Q: A phenylalanine sits among leucines and arginines at the binding site of this target, an ArnR1-like winged helix-turn-helix domain-containing protein from a Candidatus Bathyarchaeota archaeon.

The target sequence is: MMKALLEFLSSGKRRSRLEIYMDVLRIIGSGVNKPTRIMFAANLSWRALKEIIADLERSGLIECKNVKDHTRIFITDKGRLVLRNLEAISAELVMLNAAPSMQFKQLANRRMLNEYGKY

The starting design, a 64-residue minibinder, is: MKEELLKFLESLDGMSPEEARERFDKYTPKLLEELRKSNMSNEEKREIIEIILDAYFYFYVLYQ

Predicted structure:
């Protein structure tokens, strides 16, 4: 367990993966329950969506039900709580990014864009 | 405080997923409160909060 966590924390792509999973949870929580509609709303491939749905279902954050021979996906109470907590922690980052150090990073990003924009 | 957080996460090794989540849920509100009160730079605070966010995602979304 601990090695897997430390390896995850060292991953360079953990942030985008987290945001994609949160986006899928938001879409399902908003009432979109058909897999193809979730796929399009999240701008995901079918393979990526299947992986995310499997993880979310295994963790108890969503339920997949067969309704009239069609799969429908619903967020659970646990899923709503986890999403709320993830959003609350993520909001702490957004507030810090708006502080003076965020202004410094915005200036650095604009300098980088100017260099690339010449090409 | 970053070292303290990483040592805390190491202390969860060998626990069941449920035990680790329970310990993590008790710890994180206290740590976030300490961060808000601290005079650390915003960059240092962001680094710690990113670890908390990533650990929460791991424990509640990925780890079974």
């Amino acid at each position: 367990m601990m090695k897997a966590l430390l390896e995850f924390l060292s991953s360079g792509k953990r942030r985008s993966r987290l945001e994609i999973y949160m986006d899928v949870l938001r879409i399902i929580g908003s009432g979109v329950n058909k897999p193809t509609r979730i796929m399009f709303a999240a701008n995901l491939s079918w393979r990526a969506l299947k992986e995310i749905i499997a993880d979310l279902e295994r963790s108890g954050l969503i339920e997949c039900k067969n309704v009239k021979d069609h799969t429908r996906i619903f967020i659970t109470d646990k899923g709503r709580l986890v999403l709320r907590n993830l959003e609350a922690i993520s909001a702490e980052l957004v507030m810090l990014n708006a502080a003076p150090s965020m202004q410094f990073k915005q200036l650095a990003n604009r300098r980088m864009l100017n260099e690339y924009g010449k090409y | 405080m970053k070292e303290e957080l990483l040592k805390f996460l190491e202390s969860l090794d060998g626990m069941s997923p449920e035990e680790a989540r329970e310990r993590f849920d008790k710890y994180t509100p206290k740590l976030l409160e300490e961060l808000r009160k601290s005079n650390m730079s915003n960059e240092e605070k962001r680094e710690i909060i990113e670890i908390i966010l990533d650990a929460y995602f791991y424990f509640y979304v990925l780890y079974q």

How do they meet?

A: Mostly through the binder's third helix, which lies against several target helices. The structures and binding effects described here are all computed predictions, not experimental findings.

Q: What's the predicted effect of the binder mutations R36N and L53A on binding?

A: Negative. In helix 3, L53 contacts target L18, L86, I89 and S90, whereas alanine reaches only I89. In helix 2, R36N trades a salt bridge with target E92 for backbone hydrogen bonds to target F104 and K105. Either loss could be responsible, and the starting design stays.

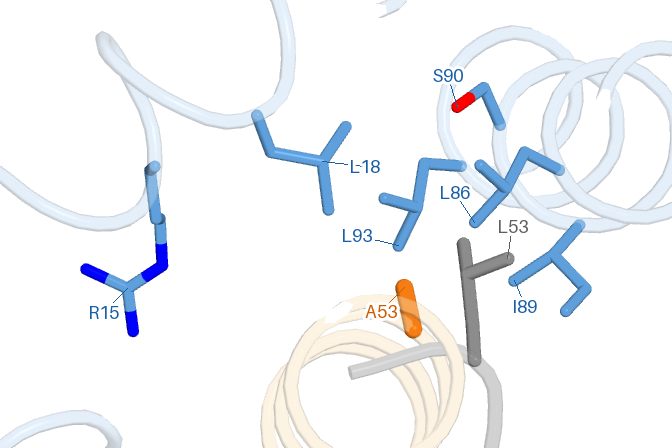
L53A is shown near target L18, L86, I89 and S90, with the old side chain gray, the new one orange and target residues blue. In every panel, a dashed line is a polar contact in that particular model; the discussion ignores those that don't recur across predictions.

Q: Are D54F and L62F predicted to weaken the interaction?

A: No, the modelled interaction tightens. Both sit in helix 3. F54 gives up salt bridges to target R14 and R15 but lies against both and adds target F8 and L18. F62 keeps leucine's contacts with target F8 and R17 and adds Y21 and D55. Rings probably suit this patch because arginine's long chain also offers nonpolar surface. This candidate becomes the best design so far.

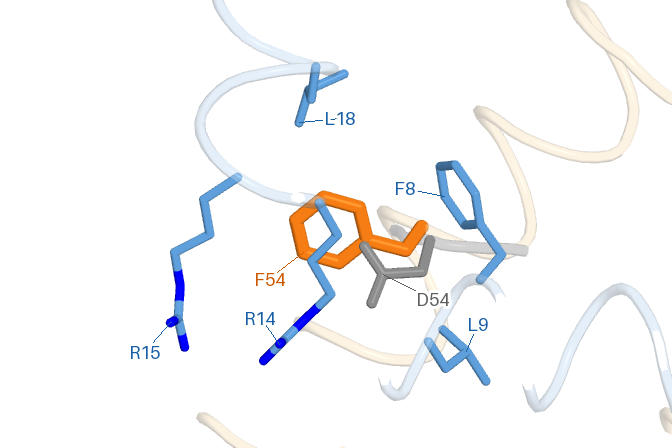
D54F is shown with target F8, L9, R14, R15 and L18.

Q: What is the expected affinity change for R46I with F54D on that design?

A: A decrease. D54 regains its salt bridges but loses target F8 and L18. Earlier in helix 3, I46 keeps arginine's contacts with target L93 and L96, without the hydrogen bond to the L96 backbone. This fits a preference for the ring at 54, though neither mutation is isolated.

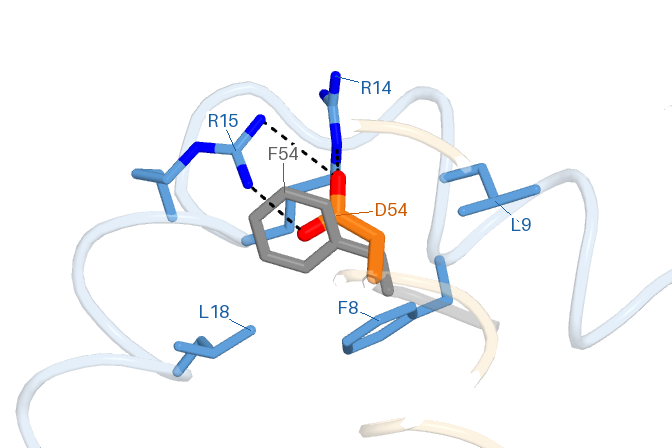
F54D is shown beside target F8, R14, R15 and L18.

Q: What's the predicted binding outcome of F59Y with Y60I?

A: A reduction. In helix 3, Y59 keeps target M1 and adds L5. I60 keeps target V82, exchanges K78 for L61, and makes a backbone hydrogen bond to target S59. Binder Y56 also loses target V82, so the smaller side chain at 60 may cover this patch less well.

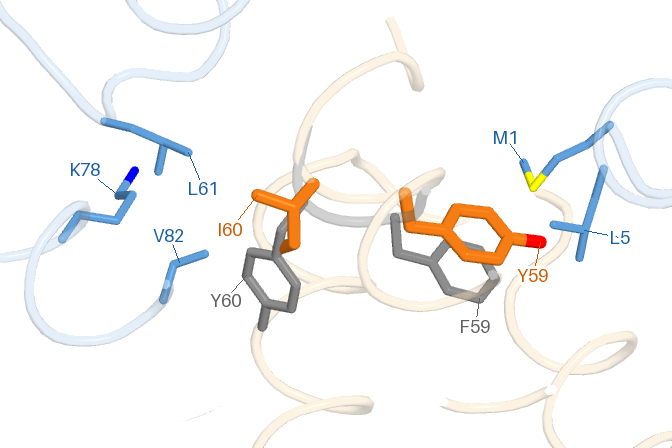
F59Y and Y60I appear with target M1, L5, L61, K78 and V82.

Q: With R46A and F54D, is binding tightened or loosened?

A: Loosened, by the look of the prediction. A46 only grazes target L93 and L96 and lacks arginine's hydrogen bond, while D54 again swaps aromatic packing for salt bridges. Two losing candidates share F54D, which casts suspicion on it, although both also change position 46.

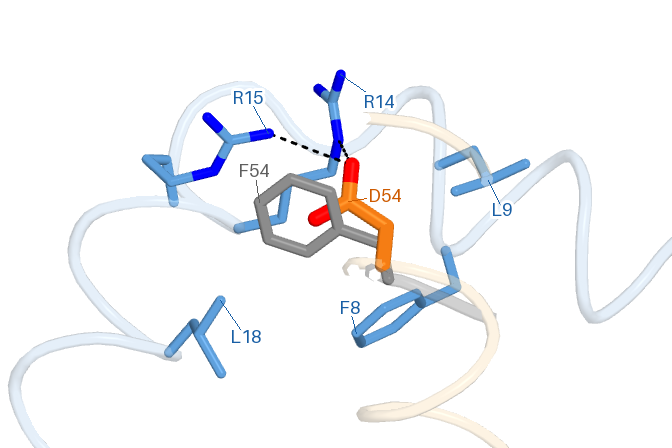
F54D is drawn among target F8, L9, R14, R15 and L18.

Q: Does D13G with F62Q represent an improvement in predicted binding?

A: No, a large regression. Q62 offers a hydrogen bond to target R17 in place of a ring spanning target F8, R17, Y21 and D55. Binder loop position 13 hardly meets the target either way, so the lost ring is the likelier cause, though glycine could also loosen the loop.

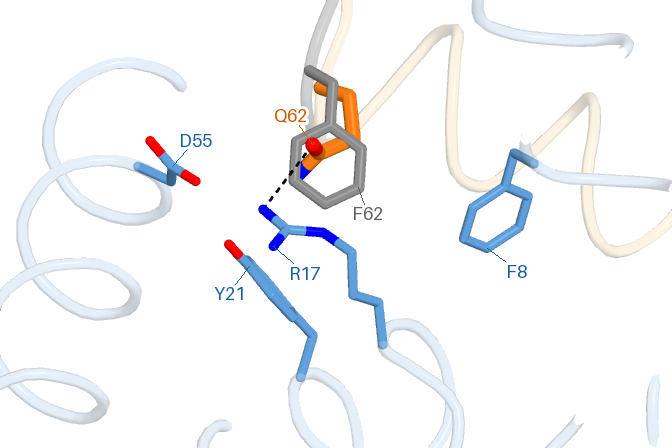
F62Q is shown with target F8, R17, Y21 and D55.

Q: What's the modelled effect of E50A with V61W on binding?

A: Strongly negative. In helix 3, A50 loses the salt bridge to target R15 and the contact with L93. Where V61 meets only target Y21, tryptophan also reaches L18, D55, L56 and L61, but binder L9 loses target M2 and L5. The bulky ring may displace the binder, and the missing charge may matter too.

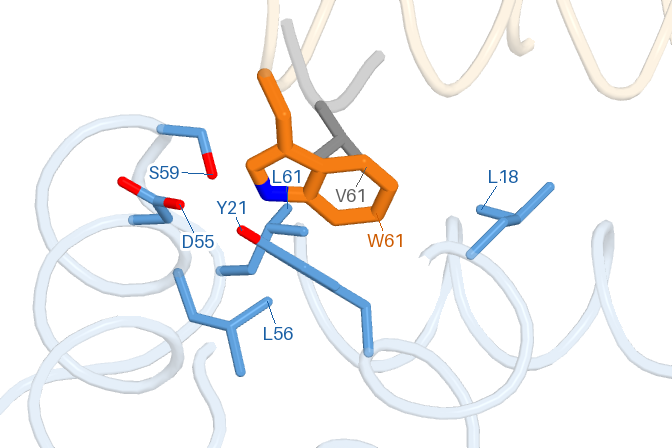
V61W appears among target L18, Y21, D55, L56 and L61.

Q: Are P29A and R46A expected to weaken the interaction?

A: No, it is predicted to tighten greatly, making this the best design so far, with F54 and F62 retained. The contacts don't explain the gain. Position 29 has no stable target contact before or after, and A46 keeps target L96 but loses L93 and the hydrogen bond. Removing a proline may stabilize helix 2, but neither mutation is tested alone.

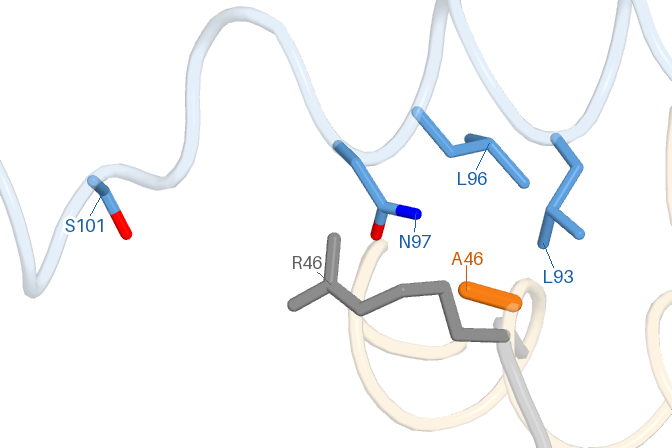
R46A is shown near target L93, L96, N97 and S101.

Q: From there, what is the expected affinity change for E10K with V61I?

A: None to speak of, so neither is kept. Position 10, in helix 1, touches target M2 with either charge. I61 keeps target Y21 and adds L56 and L61, suggesting room for a slightly larger side chain without an evident reward.

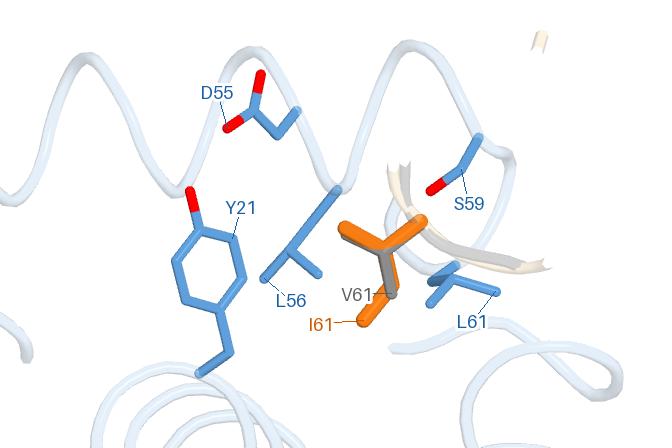
V61I is drawn with target Y21, L56 and L61.

Q: What's the computed binding outcome of I49F with E50F?

A: A large reduction. In helix 3, F49 rests against target E92, L93 and L96, which isoleucine only brushes. F50 touches target R15, L93 and F104 but forfeits salt bridges to R14 and R15. Both candidates that remove E50 fare badly, hinting that its charge matters.

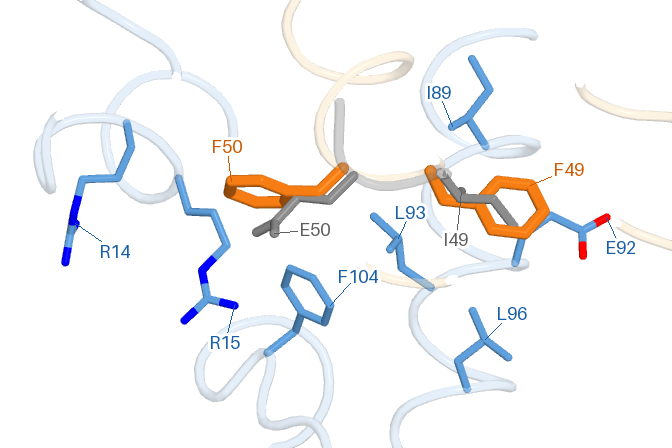
I49F and E50F appear with target R14, R15, E92, L93 and L96.

Q: With L32N and F57W, is binding tightened or loosened?

A: Much loosened, going by the prediction. In helix 3, W57 meets the same target residues as phenylalanine (F8, R17, L18 and Y21), but binder Y58 loses target F8 and binder F62 loses target R17, suggesting crowding. Position 32 only skims target E92 either way, though asparagine could destabilize helix 2.

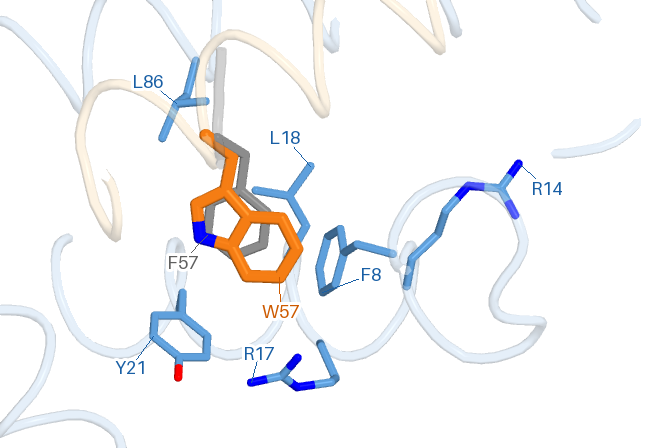
F57W is shown among target F8, R17, L18 and Y21.

Q: Does A55V with F62D improve predicted binding?

A: No, it is a large regression. In helix 3, V55 settles against target L5 and L9, which alanine scarcely reaches. D62 forms a salt bridge with target R17, but loses F8 and Y21 and sits close to negatively charged target D55. Lost packing and repulsion plausibly outweigh the gains.

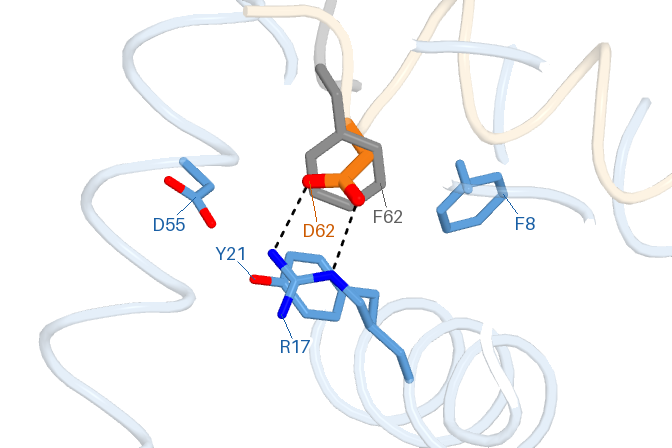
F62D is drawn beside target F8, R17, Y21 and D55.

Q: What's the predicted effect of R36V with Y63I on binding?

A: Strongly negative. V36 loses the salt bridge to target E92 and only grazes target F104. In the binder's tail, I63 lacks tyrosine's contact with target M1. Contacts go at both ends of the interface, and either loss could matter.

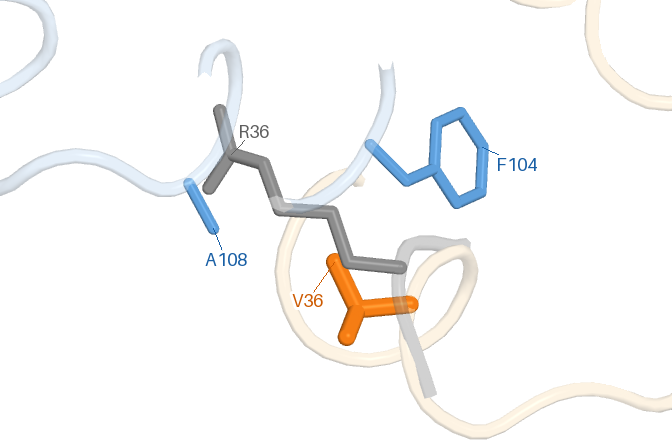
R36V is shown near target F104 and A108, with the old binder overlaid on the new pose.

Q: Do L32W and R36S weaken the modelled interaction?

A: No, it is essentially unaffected, and neither is kept. S36 loses the salt bridge to target E92, while W32 reaches target I89, unlike leucine. The new packing may compensate, or the bridge may be dispensable.

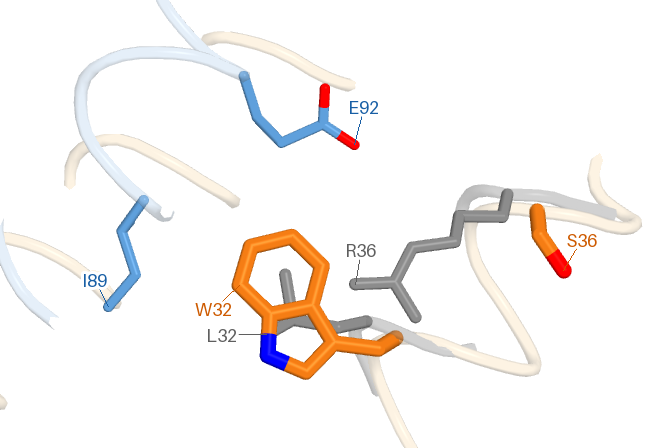
L32W and R36S appear with target I89 and E92.

Q: What is the expected affinity change for K45I with F62Y?

A: A large decrease. In helix 3, I45 contacts target L96 and F104, where lysine just brushes L96. Y62 keeps target F8, R17 and Y21 and adds a hydrogen bond to R17, but loses D55. Binder L53 also loses target L86. These modest shifts don't readily explain so large a drop.

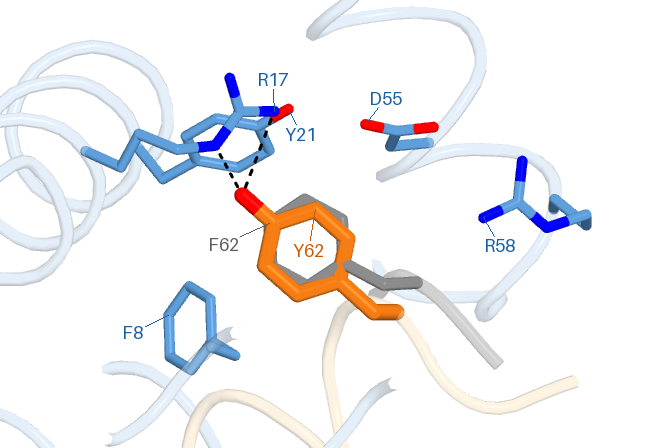
F62Y is shown with target F8, R17, Y21 and D55.

Q: What's the predicted binding outcome of F54Y with F57Y?

A: A large reduction. Y54 keeps phenylalanine's contacts, adding target L9 and a hydrogen bond to the target's R15 backbone. Y57 loses target R17, and binder Y58 and F62 both lose target F8. The hydroxyls may be costly to bury, or may nudge neighboring rings aside.

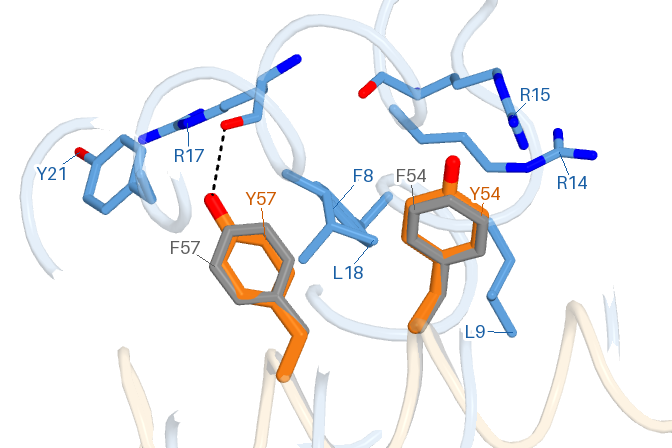
F54Y and F57Y appear among target F8, R14, R15, R17, L18 and Y21.

Q: Which design is best overall?

A: The one carrying P29A, R46A, D54F and L62F, which is predicted to bind far better than the start and has a confidently modelled interface.

Its sequence is: MKEELLKFLESLDGMSPEEARERFDKYTAKLLEELRKSNMSNEEKAEIIEIILFAYFYFYVFYQ

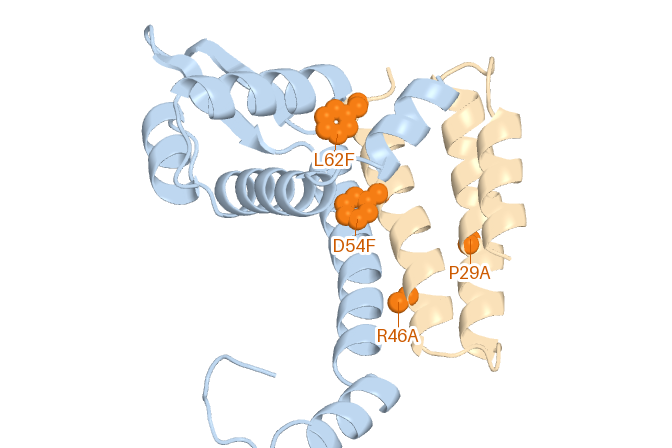
The whole complex is shown with the target pale blue, the binder pale orange and the side chains changed by P29A, R46A, D54F and L62F as orange spheres.

Q: What does this target want from a binder?

A: The predictions favor a helix with a broad nonpolar face. Phenylalanines at binder positions 54, 57 and 62 cover target F8, L18, Y21 and the nearby arginines. Binder L53 and Y56 meet the target helix around L86, binder Y60 reaches target K78 and V82, and binder Y58, F59 and Y63 cover the target's N-terminal stretch.

They also favor glutamate at binder position 50, facing target R14 and R15, a modest aliphatic side chain at 61, and alanines at 29 and 46 together. Binder R36 pairs with target E92, although serine is tolerated there alongside W32.

They disfavor candidates that shrink binder L53, remove the charge at 50, put tryptophan at 57 or 61, or make the three phenylalanine positions more polar, even with tyrosine. Because the mutations come in pairs, these preferences are inferences, and an added contact or hydrogen bond is no guarantee of better predicted binding.